# Designing an antibody Fv against GroES

The target is co-chaperonin GroES from Fusobacterium nucleatum subsp. polymorphum.

Target sequence: MNIKPIGERVLLKPIKKEEKTKSGILLSSKSSNTDTKNEAEVVALGKGEKLEGIKVGDKVIFNKFSGNEIEDGDIKYLIVNADDILAVIE

Starting Fv, numbered sequentially along each chain: VH: EVQLVQSGAEVKKPGSSVKVSCKASGGSFSDSAISWVRQAPGQGLEWMGGIGVASGTTNYAQKFQGRVTITADESTSTAYMELSSLRSEDTAVYYCARRDHDTDAIDSWGQGTLVTVSS VL: NFMLTQPHSVSESPGKTVTISCTRSSGSITDGDVYWYQQRPGSAPTTVIYRDDERFSGVPDRFSGSIDSSSNSASLTISGLKTEDEADYYCQSNKFWWSNLVFGGGTKLTVL

Co-folded model of the target and the binder:
Amino acid sequence: MNIKPIGERVLLKPIKKEEKTKSGILLSSKSSNTDTKNEAEVVALGKGEKLEGIKVGDKVIFNKFSGNEIEDGDIKYLIVNADDILAVIE
Amino acid sequence: EVQLVQSGAEVKKPGSSVKVSCKASGGSFSDSAISWVRQAPGQGLEWMGGIGVASGTTNYAQKFQGRVTITADESTSTAYMELSSLRSEDTAVYYCARRDHDTDAIDSWGQGTLVTVSS
Amino acid sequence: NFMLTQPHSVSESPGKTVTISCTRSSGSITDGDVYWYQQRPGSAPTTVIYRDDERFSGVPDRFSGSIDSSSNSASLTISGLKTEDEADYYCQSNKFWWSNLVFGGGTKLTVL
Repeated sequence: MNIKPIGERVLLKPIKKEEKTKSGILLSSKSSNTDTKNEAEVVALGKGEKLEGIKVGDKVIFNKFSGNEIEDGDIKYLIVNADDILAVIE
Repeated sequence: EVQLVQSGAEVKKPGSSVKVSCKASGGSFSDSAISWVRQAPGQGLEWMGGIGVASGTTNYAQKFQGRVTITADESTSTAYMELSSLRSEDTAVYYCARRDHDTDAIDSWGQGTLVTVSS
Repeated sequence: NFMLTQPHSVSESPGKTVTISCTRSSGSITDGDVYWYQQRPGSAPTTVIYRDDERFSGVPDRFSGSIDSSSNSASLTISGLKTEDEADYYCQSNKFWWSNLVFGGGTKLTVL
């Protein structure tokens, strides 16, 4: 399925953090990944001024209690309004 | 410390609607999510739906889609759940629950609101 | 869509250890975090464990959570059982992200 957001919306693929194993102690002093559920990769963009500076492939921080789920087979996506994108991670 | 205080018990007739309020105090309301969970007498917990407060995004369990409406009013720090077309099997205690932004844990539960549906 | 299956009841003597299982029917138990709630009769639930194995504030360290990927399950372990631990316990996970909560059927713990 090829999903294209309409308007000032962004299609996100959440960045999954699965390493809450003993190796978590080997991660730096950035102790736990408690905030990782608000990071995602931009998969597609709609149109509008609020999307300026956001590109496909960007890693973004977004409002974690936002967006609508979209499932495509085993892949889970989130479609959010641009207003719910808080930052681009470089 | 976040506290959630719900509206009082209600007795309703089949076919009517009920609207339960959930007022938050302490902590941040706007950056949380509010879930609604019900428990029929002698039964387990059942998720009905929730709302991301700042975004206004709602999600509903399929069982309740079309009958439940969840809203939030940031100015009064109050969430609402309205269930329509009530049936006797809707008799339950209805809980609101606040999901914390940082942990995703429910860090506060309301005291529960008993809704009794009888003719 | 998945279900979480718990034993209906468990019992054990004070001072002993009990483990309550929570088995996911489809998909991986690791696809979402697992939470545990305690509910005493007549009371609202309270959170015991979040993010699989983190104790909520004020929860004694005799409560612990764990994940077993090979059996596709989560467990709540309570050691040094006390009579005040007698309650219903529910596991919970999410289908996706922050919503679509799925609760287990609940387990009644009796301490005799």

All structures and binding outcomes here come from computation, not measurement.

## Candidate 1

Q: What follows from heavy-chain R99I (CDR-H3) with light-chain W97K (CDR-L3)?

A: Predicted binding barely changes, so the starting Fv remains the working design. Isoleucine rests against target F65, as arginine does. Lysine trades tryptophan's packing against target P14, K37 and F62 for a hydrogen bond to the target D35 backbone, and the pose shifts.

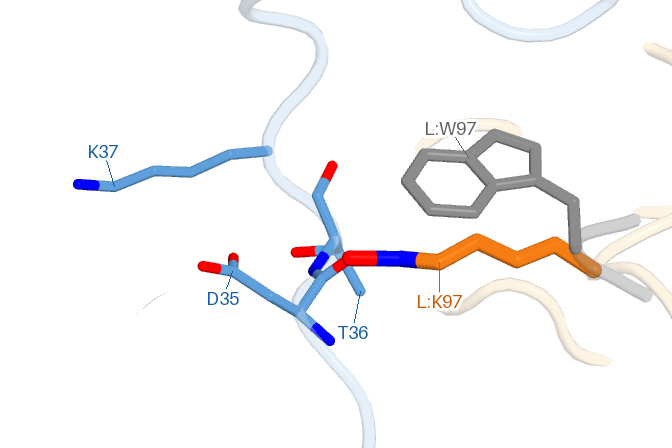
Light-chain W97K near target D35 and K37, with the old binder overlaid on the new pose (old side chain gray, new orange, target blue). Each close-up shows one of several predicted models, with close polar atoms joined by dashes; some don't hold up in repeat predictions, and the text doesn't count them.

## Candidate 2

Q: How does heavy-chain T57N, in CDR-H2, fare?

A: The predicted effect is neutral, and it is not kept. Asparagine preserves threonine's contacts with target S66 and G67 and adds a hydrogen bond to target N68. However, the binder moves and heavy-chain D104 loses its salt bridge to target K64, possibly cancelling the gain.

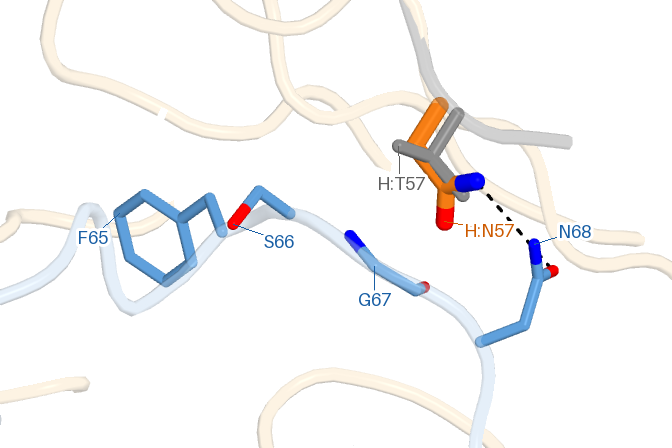
Heavy-chain T57N beside target S66, G67 and N68.

## Candidate 3

Q: What about light-chain D31S (CDR-L1) and W97F (CDR-L3)?

A: They are predicted to weaken binding slightly and are dropped. Serine grazes target K22, where aspartate has no stable partner. In a shifted pose, phenylalanine keeps target P14 but exchanges target K37 and F62 for E69, K76 and L78. Neither mutation can be blamed alone.

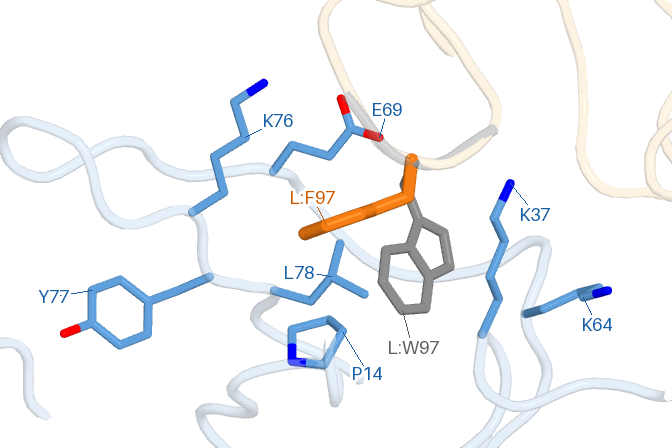
Light-chain W97F among target P14, E69, K76 and L78.

## Candidate 4

Q: What do heavy-chain S55H (CDR-H2) and light-chain F96Y (CDR-L3) do?

A: The pair is expected to hurt binding and is set aside. Histidine hydrogen-bonds to target D84, replacing serine's bond to the target F65 backbone. The light-chain ring moves from target E69 and K76 to P14, D74 and I75. Heavy-chain T57 also leaves target S66 and G67, so a looser hold on that loop may be responsible.

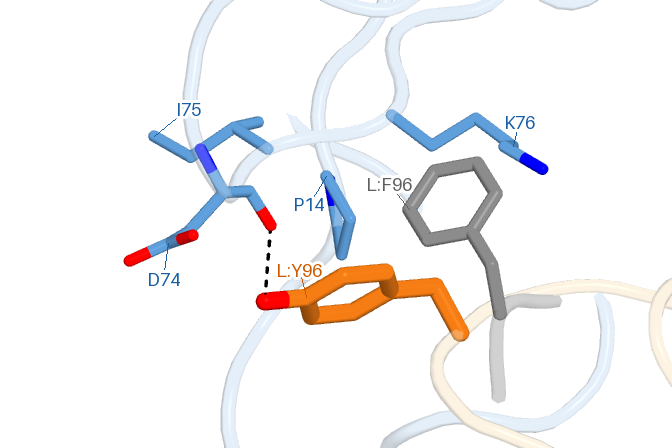
Light-chain F96Y near target P14, D74 and I75, with the old binder overlaid on the new pose.

## Candidate 5

Q: How do heavy-chain A54R (CDR-H2) and light-chain R51H (CDR-L2) affect binding?

A: Predicted binding stays level, and neither is retained. Heavy-chain position 54 only brushes target N63 either way. Histidine replaces glancing contacts with hydrogen bonds to target K20, K30 and D35, perhaps offset by lost heavy-chain contacts with target G67 and a broken salt bridge to target K64.

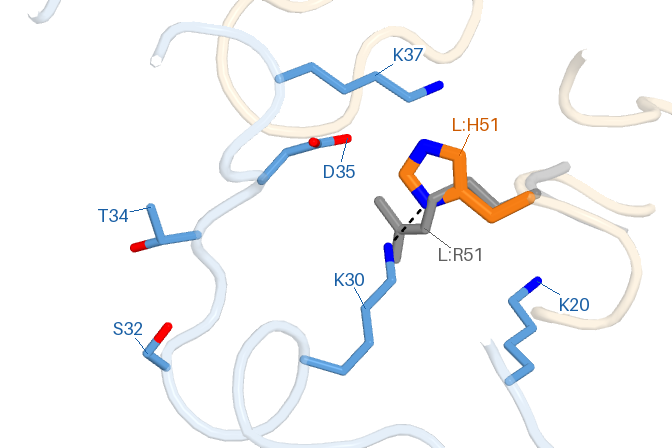
Light-chain R51H with target K20, K30 and D35.

## Candidate 6

Q: What happens with heavy-chain D31N (CDR-H1) and H101Y (CDR-H3)?

A: They are predicted to strengthen binding, and both enter the working design. Position 31 still only skims target F65. Tyrosine keeps histidine's contacts with target K64 and F65 and also lies against target N63. The larger ring plausibly covers this loop better, though its contribution is not isolated.

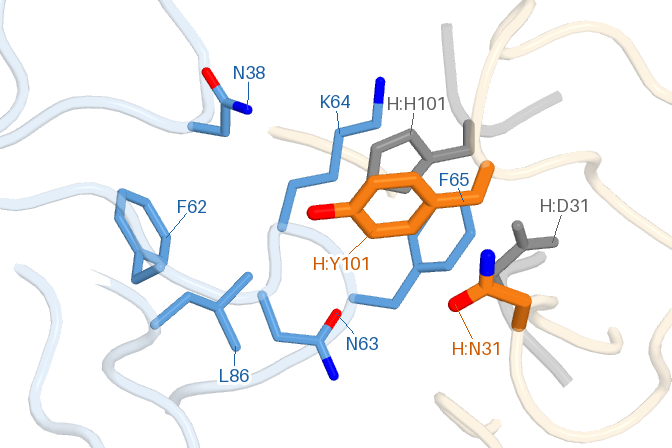
Heavy-chain H101Y and D31N around target N63, K64 and F65.

## Candidate 7

Q: What does light-chain D53T, in CDR-L2, change?

A: It is expected neither to help nor to hurt, so aspartate stays. Threonine gives up a salt bridge to target K30 and merely grazes target L27. New hydrogen bonds from the CDR-L1 backbone to that lysine may compensate.

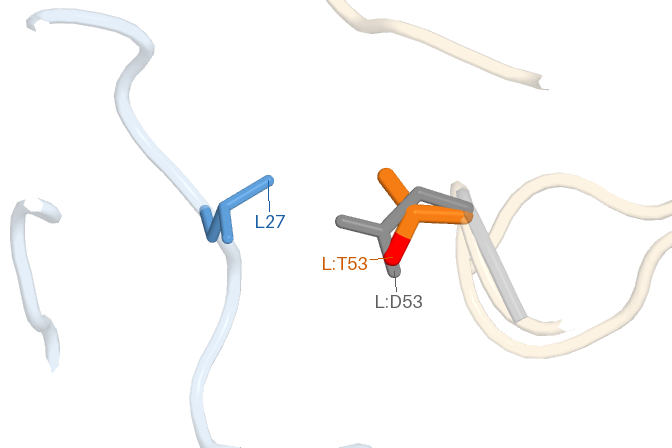
Light-chain D53T near target L27, with the old binder overlaid on the new pose.

## Candidate 8

Q: How does light-chain D31S behave alone?

A: Predicted binding is essentially unchanged, as is the working design. Aspartate only brushes target N33, and serine finds no lasting partner. The pose shifts and light-chain salt bridges to target K30 and K37 disappear, suggesting they are dispensable here.

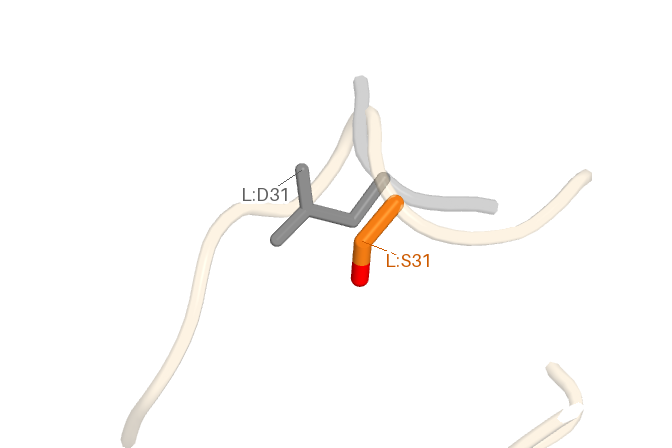
Light-chain D31S, with no target residue close enough to draw.

## Candidate 9

Q: What comes of heavy-chain S32I (CDR-H1) plus G52Y (CDR-H2)?

A: They are predicted to diminish binding greatly and are discarded. Both original residues are small and lightly touch target F65. Bulkier replacements might crowd it or distort the binder's loops, but the modelled pose is too uncertain for contacts to explain the result.

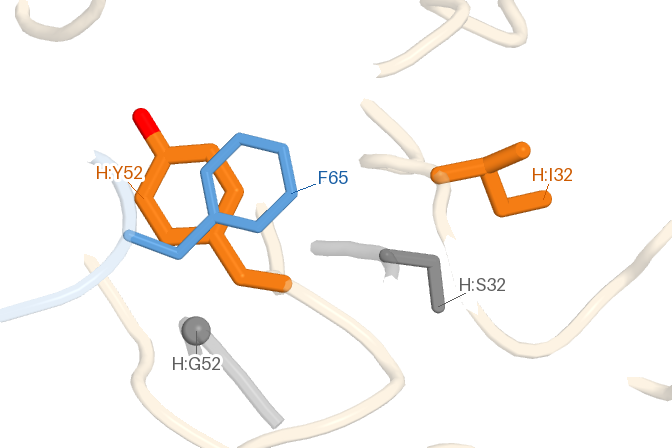
Heavy-chain G52Y and S32I with target F65.

## Candidate 10

Q: And heavy-chain A33L (CDR-H1) with light-chain D52E (CDR-L2)?

A: The predicted effect is negligible, and neither carries forward. Leucine, like alanine, offers target F65 a nonpolar surface. Glutamate loses aspartate's faint contact with target K30. Elsewhere, the heavy chain gains hydrogen bonds to target G67 and N68, while light-chain D53 loses its salt bridge.

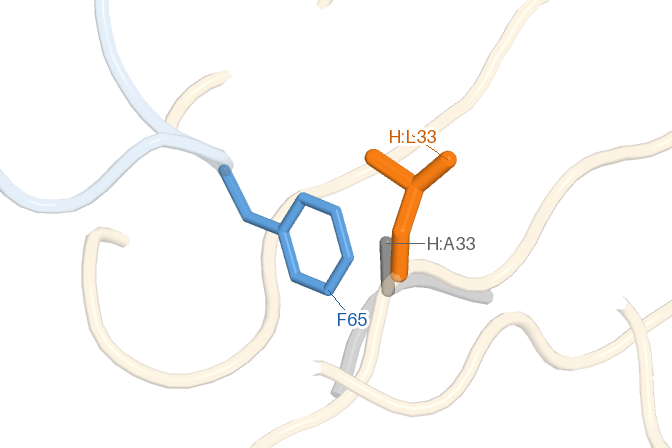
Heavy-chain A33L beside target F65.

## Candidate 11

Q: How does heavy-chain S28T (CDR-H1) combine with light-chain W97F?

A: The predicted effect is slightly positive, and both join the working design. Heavy-chain position 28 has no stable target contact before or after. Phenylalanine retains tryptophan's packing against hydrophobic target P14, F62 and L78 but leaves target K37. These contacts do not explain the gain, and candidate 3 suggests that context matters.

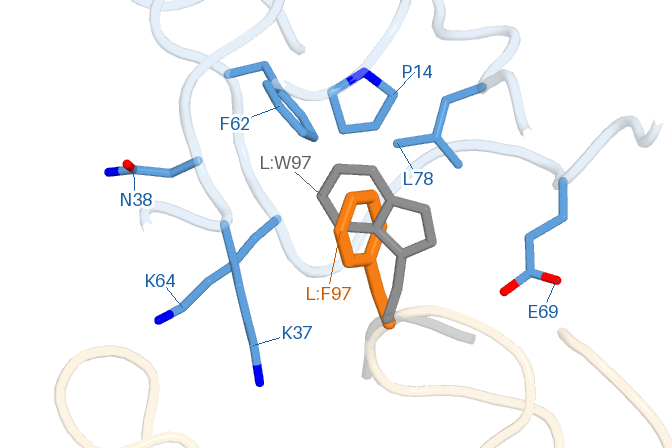
Light-chain W97F among target P14, K37, F62 and L78.

## Candidate 12

Q: What does heavy-chain N59K, in CDR-H2, do?

A: It is predicted to boost binding and is adopted. Asparagine only skims target G67 and N68, whereas lysine hydrogen-bonds to the target G67 backbone and forms a salt bridge with target E69. Its reach and positive charge likely explain the benefit, although light-chain F97 also moves from target P14 and F62 onto K64 and F65.

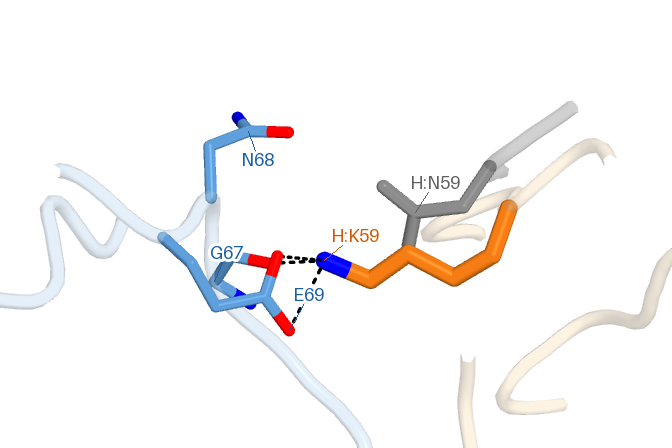
Heavy-chain N59K beside target G67, N68 and E69.

## Candidate 13

Q: What results from heavy-chain K59N with light-chain D33Y (CDR-L1)?

A: This pair is predicted to weaken binding sharply, so the working design stands. Asparagine forfeits lysine's bonds to target G67 and E69. Tyrosine replaces a salt bridge to target K37 with packing against target K17 and K37 and hydrogen bonds to target D35. The pose shifts, breaking the bridge between heavy-chain D104 and target K64. Candidate 12 suggests that losing lysine explains part of the decline.

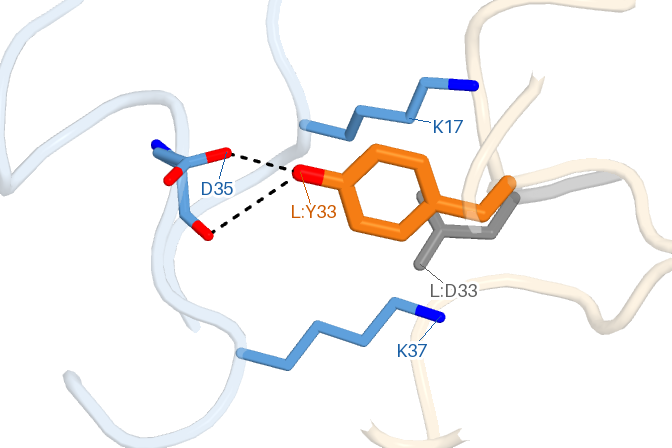
Light-chain D33Y near target K17, D35 and K37, with the old binder overlaid on the new pose.

## Candidate 14

Q: How do heavy-chain D104Q (CDR-H3) and light-chain F96H (CDR-L3) fare?

A: The predicted effect is negative, and both are dropped. Glutamine lies against target D35, T36, K64 and F65 but cannot form aspartate's salt bridge to that lysine. Histidine hydrogen-bonds to target E69 and loses phenylalanine's contact with target E71, while heavy-chain K59 loses its bridge to target E69. The new contacts may not repay the lost charge pairs.

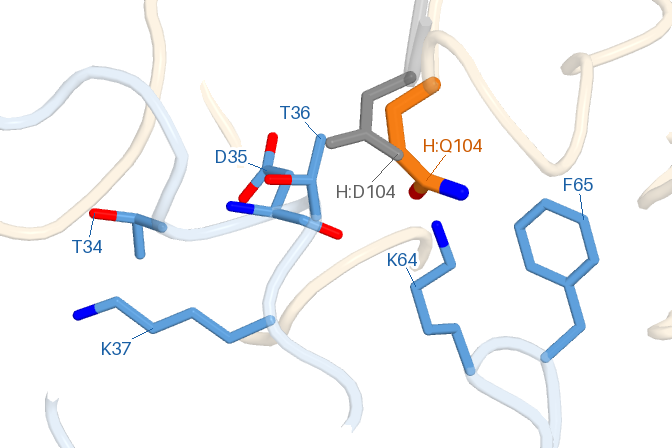
Heavy-chain D104Q among target D35, T36, K64 and F65.

## What this target wants

The best design is candidate 12, carrying heavy-chain S28T, D31N, N59K and H101Y with light-chain W97F. It is predicted to bind far better than the start, with moderate confidence in the modelled interface.

Final sequence: VH: EVQLVQSGAEVKKPGSSVKVSCKASGGTFSNSAISWVRQAPGQGLEWMGGIGVASGTTKYAQKFQGRVTITADESTSTAYMELSSLRSEDTAVYYCARRDYDTDAIDSWGQGTLVTVSS VL: NFMLTQPHSVSESPGKTVTISCTRSSGSITDGDVYWYQQRPGSAPTTVIYRDDERFSGVPDRFSGSIDSSSNSASLTISGLKTEDEADYYCQSNKFFWSNLVFGGGTKLTVL

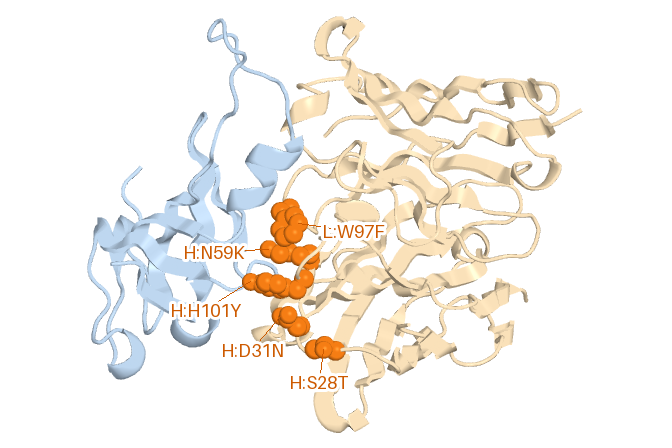
The final complex, with the target pale blue, the binder pale orange and mutated side chains as orange spheres.

The predictions favor enclosing the target loop from N63 to G67. Target F65 is surrounded by aromatic heavy-chain Y101 and light-chain F97 and W98, together with heavy-chain A33 and R99, whose positions also appear to tolerate branched nonpolar side chains. Small, polar heavy-chain S55 hydrogen-bonds to the loop's backbone.

They also favor complementary charges: lysine at heavy-chain 59 for target E69, the only gain traced to a single mutation, and probably aspartate at heavy-chain 104 for target K64. Light-chain contacts near target K30 seem to matter less.

On the less certain evidence of paired mutations, the predictions discourage adding bulk at heavy-chain 32 and 52 together, replacing heavy-chain S55 or light-chain F96, and trading the central salt bridges for extra packing.